Target, immunity protein Imm6: MNQFDNLSVDAKVTYLLSLTELIISNISNSEGYDVAVESIEKCWEWVKFKNIEPHNLYHYLENMDENDVMTYMQIEDDKKRESVWICIGNALAYTIWEAYQYNKEKYLPQTIESVDYNTIESFITNFDQVYLDNVLADKLLNYLEIKYSKDSNEQVDINLIKTYIIEIVEK

Starting minibinder: DILEILEREYEFLSKEIEEFKEEAEKRKEELKKQLEELNLSDEIKKDIIKEFEYEVEDVYRAYKLARWGVLYLIKQLR

Predicted complex (target, then binder):
């Protein structure tokens, strides 16, 4: 997906998080929903302030208490809800990968070391299985590429992007 | 039957994971005590503890992967 690669780092993460928020309520009755919501909130905090240690963000994906996104994803037995968990996991993993790069960390957990373009393709594939009108993802991608390409000096305006999403959802 | 065997294997791996976590905590405390006996900067001591924690997490991920493989098979048979 060449358009995604053309986005700024903040726009890439914003794209994934915004799409995730459109579908996250599908797991509102699943075990671990509060962890999923908090994970996404922490990813937004990282986008805005860059003030979270990458390894602390990583522990929302995997931790030794097994109170984490990967654990709840693996025990989910509904196929639609599993696709939502996969989107959450991929968005979180990508954000964590960017956080490690931002801090120039030498160590990456193996799960994060494996983050690549397949992570994004998996996100989109699973998003499309849950959100039936996938034109929205394409519209958002085009909007972000125009405003927040790698070459752009624009700081990502998260509120403006959320307004745009509301406008295209309501149509 | 095969489903019962897999369910017992899942419980066995869960128990192995908990025993590993307990042993890893004991080893970390032993390491902290050993580091206090050495004339090293606080920064170096923190780095050594961090490397130990990462190694523990690497082993834990391997255990989790094995248990999730068993869970995957259970889900295919239900």

Every structure and outcome here comes from computational prediction, with nothing measured in a laboratory.

## Variant 1

Problem: The starting binder is the first reference. How does it respond to p.Lys21Leu in helix 1 with p.Leu71Ile in helix 2?

Solution: Predicted affinity decreases. Binder Leu21 still touches target Met64 but cannot make lysine's hydrogen bond to that residue's backbone, while binder Ile71 loses contact with target Gln74. Either loss could be responsible.

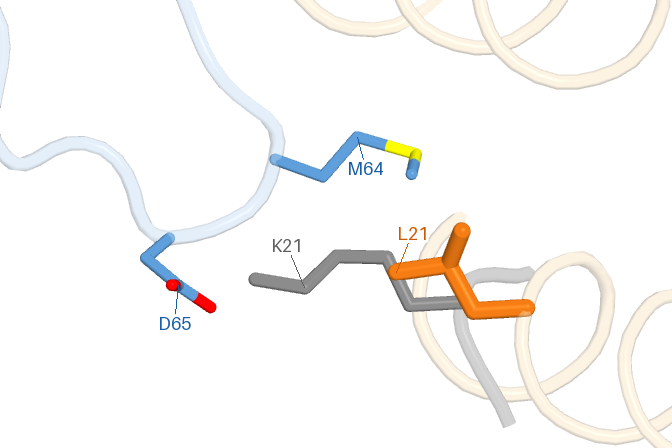
Substitution p.Lys21Leu, with the old side chain gray, the new one orange, and target Met64 and Asp65 blue. Only one of the repeated predictions is pictured each time, with dashes for its possible hydrogen bonds; a bond that most other predictions lack is treated as absent in the text.

## Variant 2

Problem: What follows from p.Glu51Lys and p.Lys64Arg, both in helix 2?

Solution: The pair is predicted to be beneficial and becomes the reference. Binder Lys51 meets target Tyr107, where glutamate had no lasting contact. Binder Arg64 keeps the salt bridge to target Asp68 and exchanges the one to Glu62 for contact with Glu66 and a hydrogen bond to Thr71. Arginine's broad charged group plausibly suits this acidic patch, though neither substitution can be credited alone.

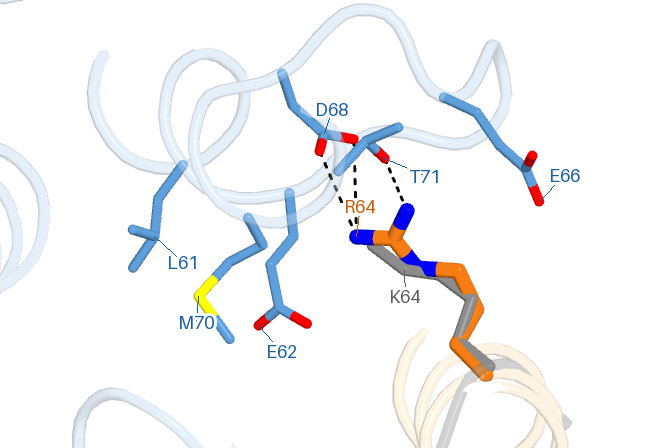
Substitution p.Lys64Arg among target Glu62, Glu66, Asp68 and Thr71.

## Variant 3

Problem: How does the same lysine-to-arginine exchange fare in helix 1, as p.Lys21Arg?

Solution: This variant is a poorer predicted binder. Binder Arg21 preserves both the packing and the backbone hydrogen bond with target Met64, and even adds a salt bridge to target Asp65. These contacts do not explain the decline.

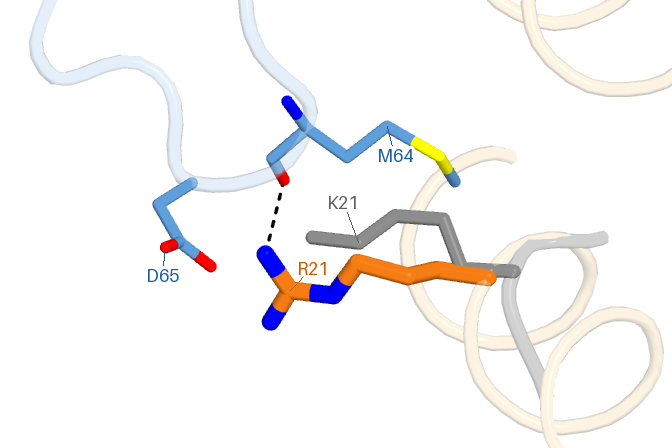
Substitution p.Lys21Arg beside target Met64 and Asp65.

## Variant 4

Problem: What happens when helix 2 carries p.Glu57Asp and p.Arg64Tyr?

Solution: Predicted affinity decreases sharply. The shorter binder Asp57 keeps a hydrogen bond to target His55 but loses the one to His59. Binder Tyr64 hydrogen-bonds to target Thr71 and Gln74 but, being uncharged, forfeits the salt bridge to Asp68. Lost reach and lost charge may both matter.

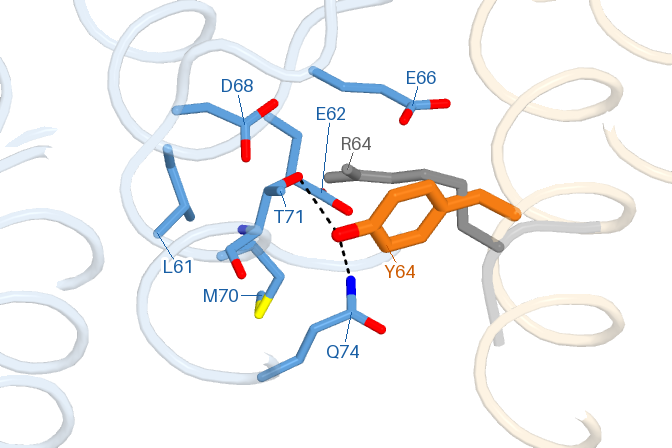
Substitution p.Arg64Tyr with target Glu66, Asp68, Thr71 and Gln74.

## Variant 5

Problem: In helix 2, p.Asp47Asn removes a negative charge and p.Leu71Asp adds one. What is the net effect?

Solution: The combination is predicted to be deleterious. Binder Asp47 forms a salt bridge with target Lys106 and both touches and hydrogen-bonds to Tyr107; asparagine retains none of this. Binder Asp71 also loses leucine's faint contact with target Gln74 and Ile75. Position 47 gives up more, but its share of the cost is unknown.

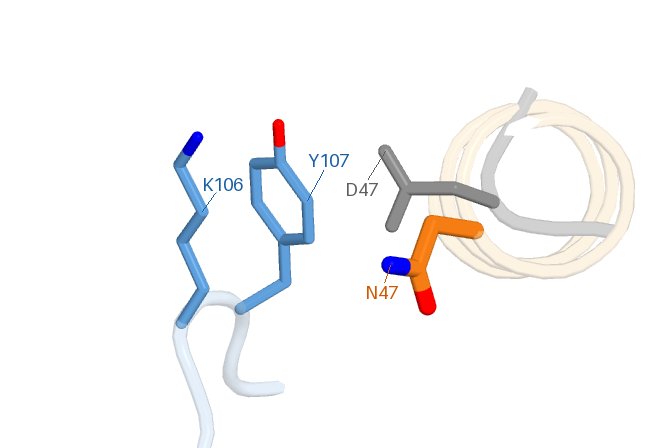
Substitution p.Asp47Asn near target Lys106 and Tyr107.

## Variant 6

Problem: What does an aromatic ring do midway along helix 2, through p.Glu57Tyr?

Solution: It is expected to enhance affinity, and the reference now includes it. Binder Glu57 hydrogen-bonds to target His55 and His59. Tyrosine keeps the His59 bond while resting against target Tyr58, Asn63 and Met64, suggesting that this site rewards a side chain that both covers surface and offers a polar tip.

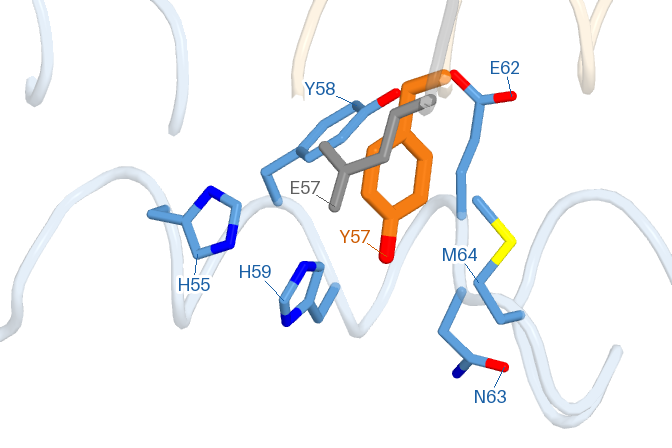
Substitution p.Glu57Tyr amid target His55, Tyr58, His59, Asn63 and Met64.

## Variant 7

Problem: How do p.Tyr57Arg and p.Lys75Ser, in the middle and at the end of helix 2, compare with the reference?

Solution: They make a much poorer predicted binder. Binder Arg57 still lies against target Tyr58 and Met64 but loses Asn63 and the His59 hydrogen bond. Binder Ser75, short and neutral, gives up lysine's hydrogen bonds to the backbone of target Gln74 and Glu76 and its salt bridge to Asp77.

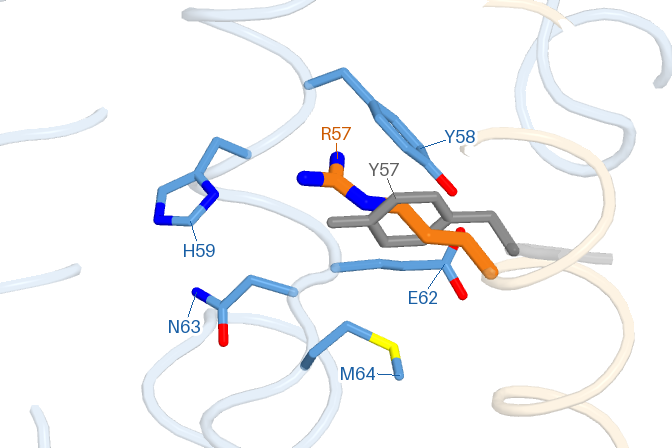
Substitution p.Tyr57Arg with target Tyr58, His59, Asn63 and Met64.

## Variant 8

Problem: What comes of placing two phenylalanines in helix 2, p.Tyr57Phe and p.Leu71Phe?

Solution: The pair is expected to reduce affinity greatly. Binder Phe57 keeps the ring's contacts and adds target Glu62, but has no hydroxyl to bond with target His59. Binder Phe71 settles against target Ile75, which leucine only grazes. The extra packing apparently does not compensate.

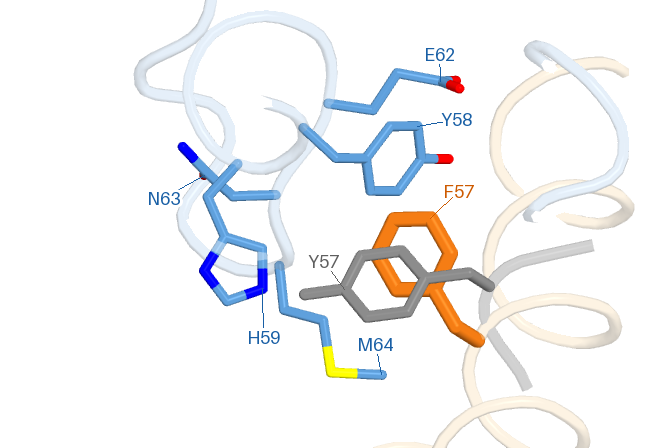
Substitution p.Tyr57Phe among target Tyr58, His59, Glu62 and Met64.

## Variant 9

Problem: What is the effect of a small, branched side chain in helix 2, from p.Arg64Val?

Solution: It is predicted to be strongly deleterious. In the current reference, binder Arg64 forms salt bridges with target Glu62, Glu66 and Asp68 and a hydrogen bond with Thr71. Valine merely brushes target Glu66, so this acidic patch appears to need length and positive charge.

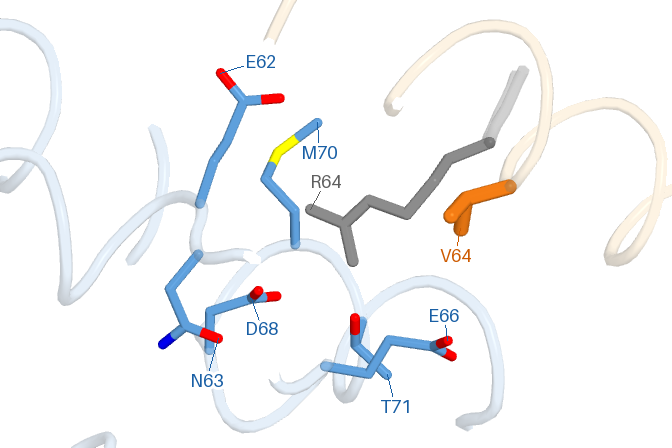
Substitution p.Arg64Val with target Glu62, Glu66, Asp68 and Thr71.

## Variant 10

Problem: How does the binder fare with p.Tyr60Ala and p.Leu71Lys in helix 2?

Solution: Predicted affinity decreases steeply. Binder Ala60 still touches target Met64 but lacks tyrosine's packing and backbone hydrogen bond with target Asn63. Binder Lys71 finds no stable partner, and nearby binder Lys75 loses its bonds to the target backbone. Either substitution could contribute.

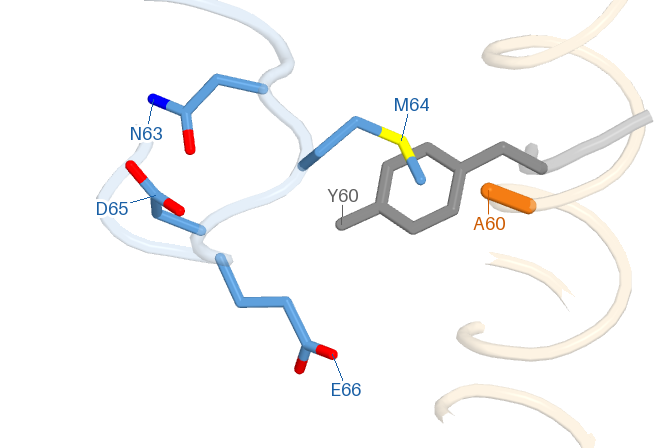
Substitution p.Tyr60Ala beside target Asn63, Met64 and Glu66.

## Variant 11

Problem: What does p.Tyr57Phe do on its own?

Solution: It is expected to reduce affinity. The binder's ring again sits against target Tyr58, Glu62, Asn63 and Met64 without bonding to His59. Only the hydroxyl has been removed, which points to the value of that bond. The larger drop in variant 8 suggests that p.Leu71Phe adds a cost there.

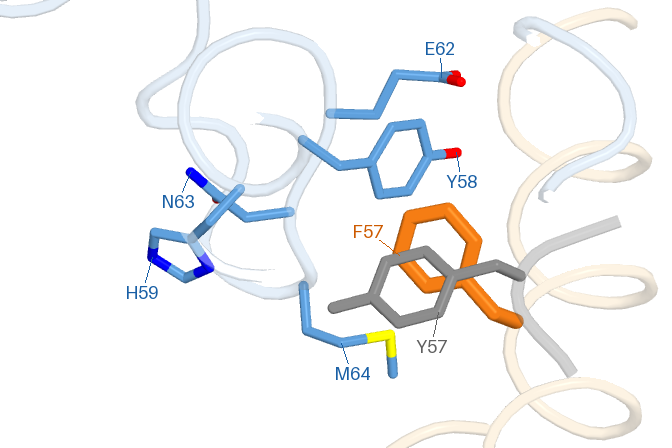
Substitution p.Tyr57Phe with target Tyr58, His59, Asn63 and Met64.

## Variant 12

Problem: What results from exchanging other aromatic residues in helix 2, with p.Tyr54Trp and p.Tyr60Phe?

Solution: The result is a poorer predicted binder. Binder Tyr54 hydrogen-bonds to target His55 and Tyr100 and nestles among them, Tyr107, Leu108 and Pro109. Tryptophan keeps only target Tyr107, perhaps because it is too bulky. Binder Phe60 gains contact with target Glu66 but loses the bond to the Asn63 backbone. The two effects cannot be separated.

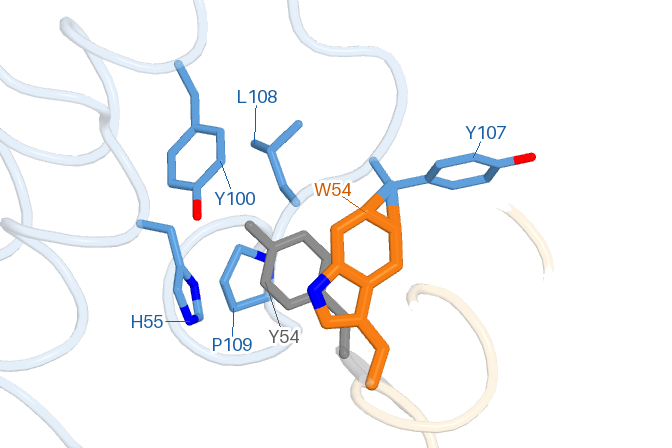
Substitution p.Tyr54Trp among target His55, Tyr100, Tyr107, Leu108 and Pro109.

## Variant 13

Problem: What if two helix 2 tyrosines become positively charged, through p.Tyr57Lys and p.Tyr60Arg?

Solution: This is predicted to be highly deleterious. The binder cannot be placed reliably on the target, so its new contacts are unknown. Removing both rings that lie against target Asn63 and Met64 is a plausible cause.

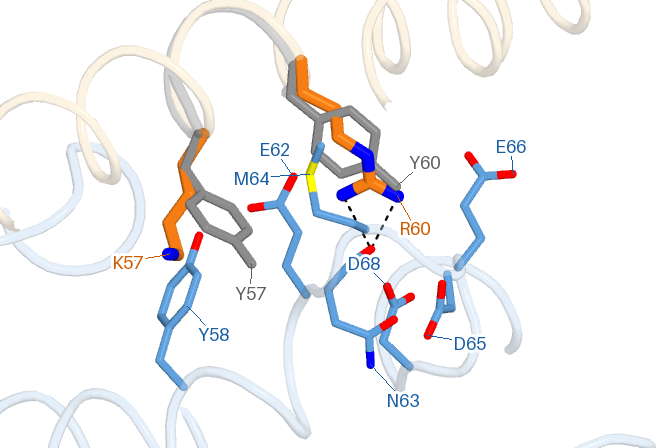
Substitutions p.Tyr57Lys and p.Tyr60Arg with target Tyr58, Glu62, Asn63, Met64 and Glu66.

## Variant 14

Problem: How does p.Arg67Asn, further along helix 2, affect the binder?

Solution: Predicted affinity decreases greatly. Binder Arg67 forms a salt bridge with target Glu66, whereas the shorter, neutral asparagine makes no persistent contact. Binder Tyr60 also loses its hold on target Asn63, so the bridge may help position the helix along this loop.

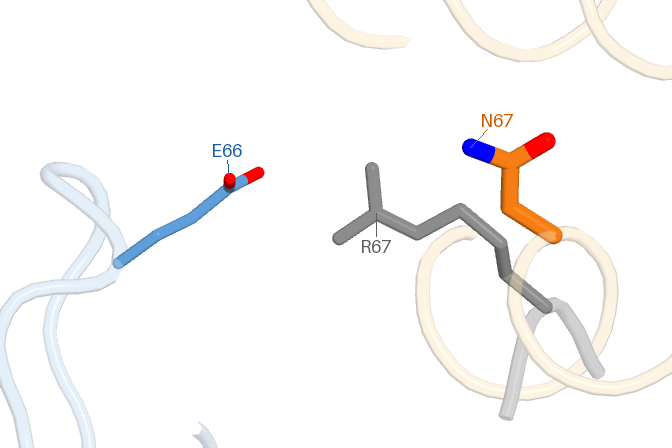
Substitution p.Arg67Asn near target Glu66.

## Variant 15

Problem: What does p.Arg61His do in the middle of helix 2?

Solution: Predicted affinity increases, and this variant becomes the reference. Binder Arg61 hydrogen-bonds to target Thr111. Histidine instead bonds to target Glu62 and fits against Glu62, Met70 and Thr111, while binder Tyr57, Tyr60 and Arg64 also gain packing against that glutamate. The compact ring may let the surfaces meet more closely.

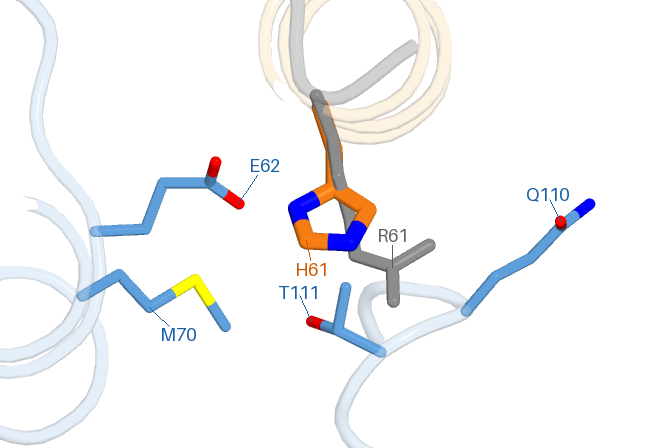
Substitution p.Arg61His among target Glu62, Met70, Gln110 and Thr111.

## The resulting design

The best design carries p.Glu51Lys, p.Glu57Tyr, p.Arg61His and p.Lys64Arg, and is a far better predicted binder than the starting sequence.

Final sequence: DILEILEREYEFLSKEIEEFKEEAEKRKEELKKQLEELNLSDEIKKDIIKKFEYEVYDVYHAYRLARWGVLYLIKQLR

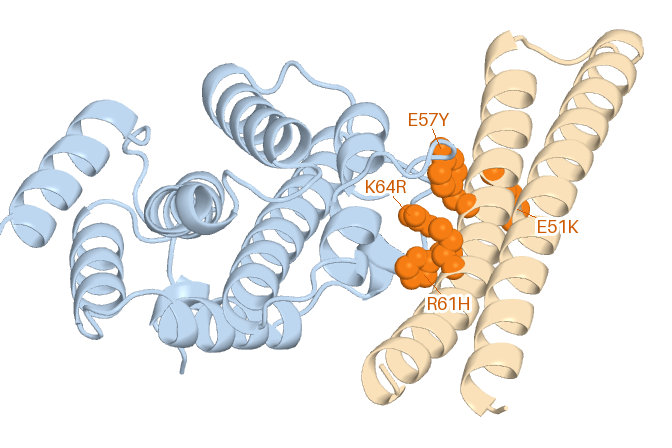
The final complex, with the target pale blue, the binder pale orange and side chains that differ from the start as orange spheres.

## What the predictions favor

Binder helix 2 carries most of the interface. At its center, the predictions favor Tyr57, combining ring packing with a hydrogen bond to target His59, and compact His61 against target Glu62. They favor long, positive side chains, Arg64 and Arg67, facing the target's acidic loop of Glu62, Glu66 and Asp68.

They also support keeping binder Tyr54 and Tyr60 for packing and hydrogen bonds, Asp47 and Lys51 near target Lys106 and Tyr107, and Leu71 and Lys75 near target Gln74 and Ile75, although that evidence comes only from paired substitutions. In helix 1, binder Lys21 is preferred to arginine.

The predictions argue against removing the hydroxyl of binder Tyr57, replacing the central tyrosines with positive residues, or putting short, neutral side chains at positions 64 and 67.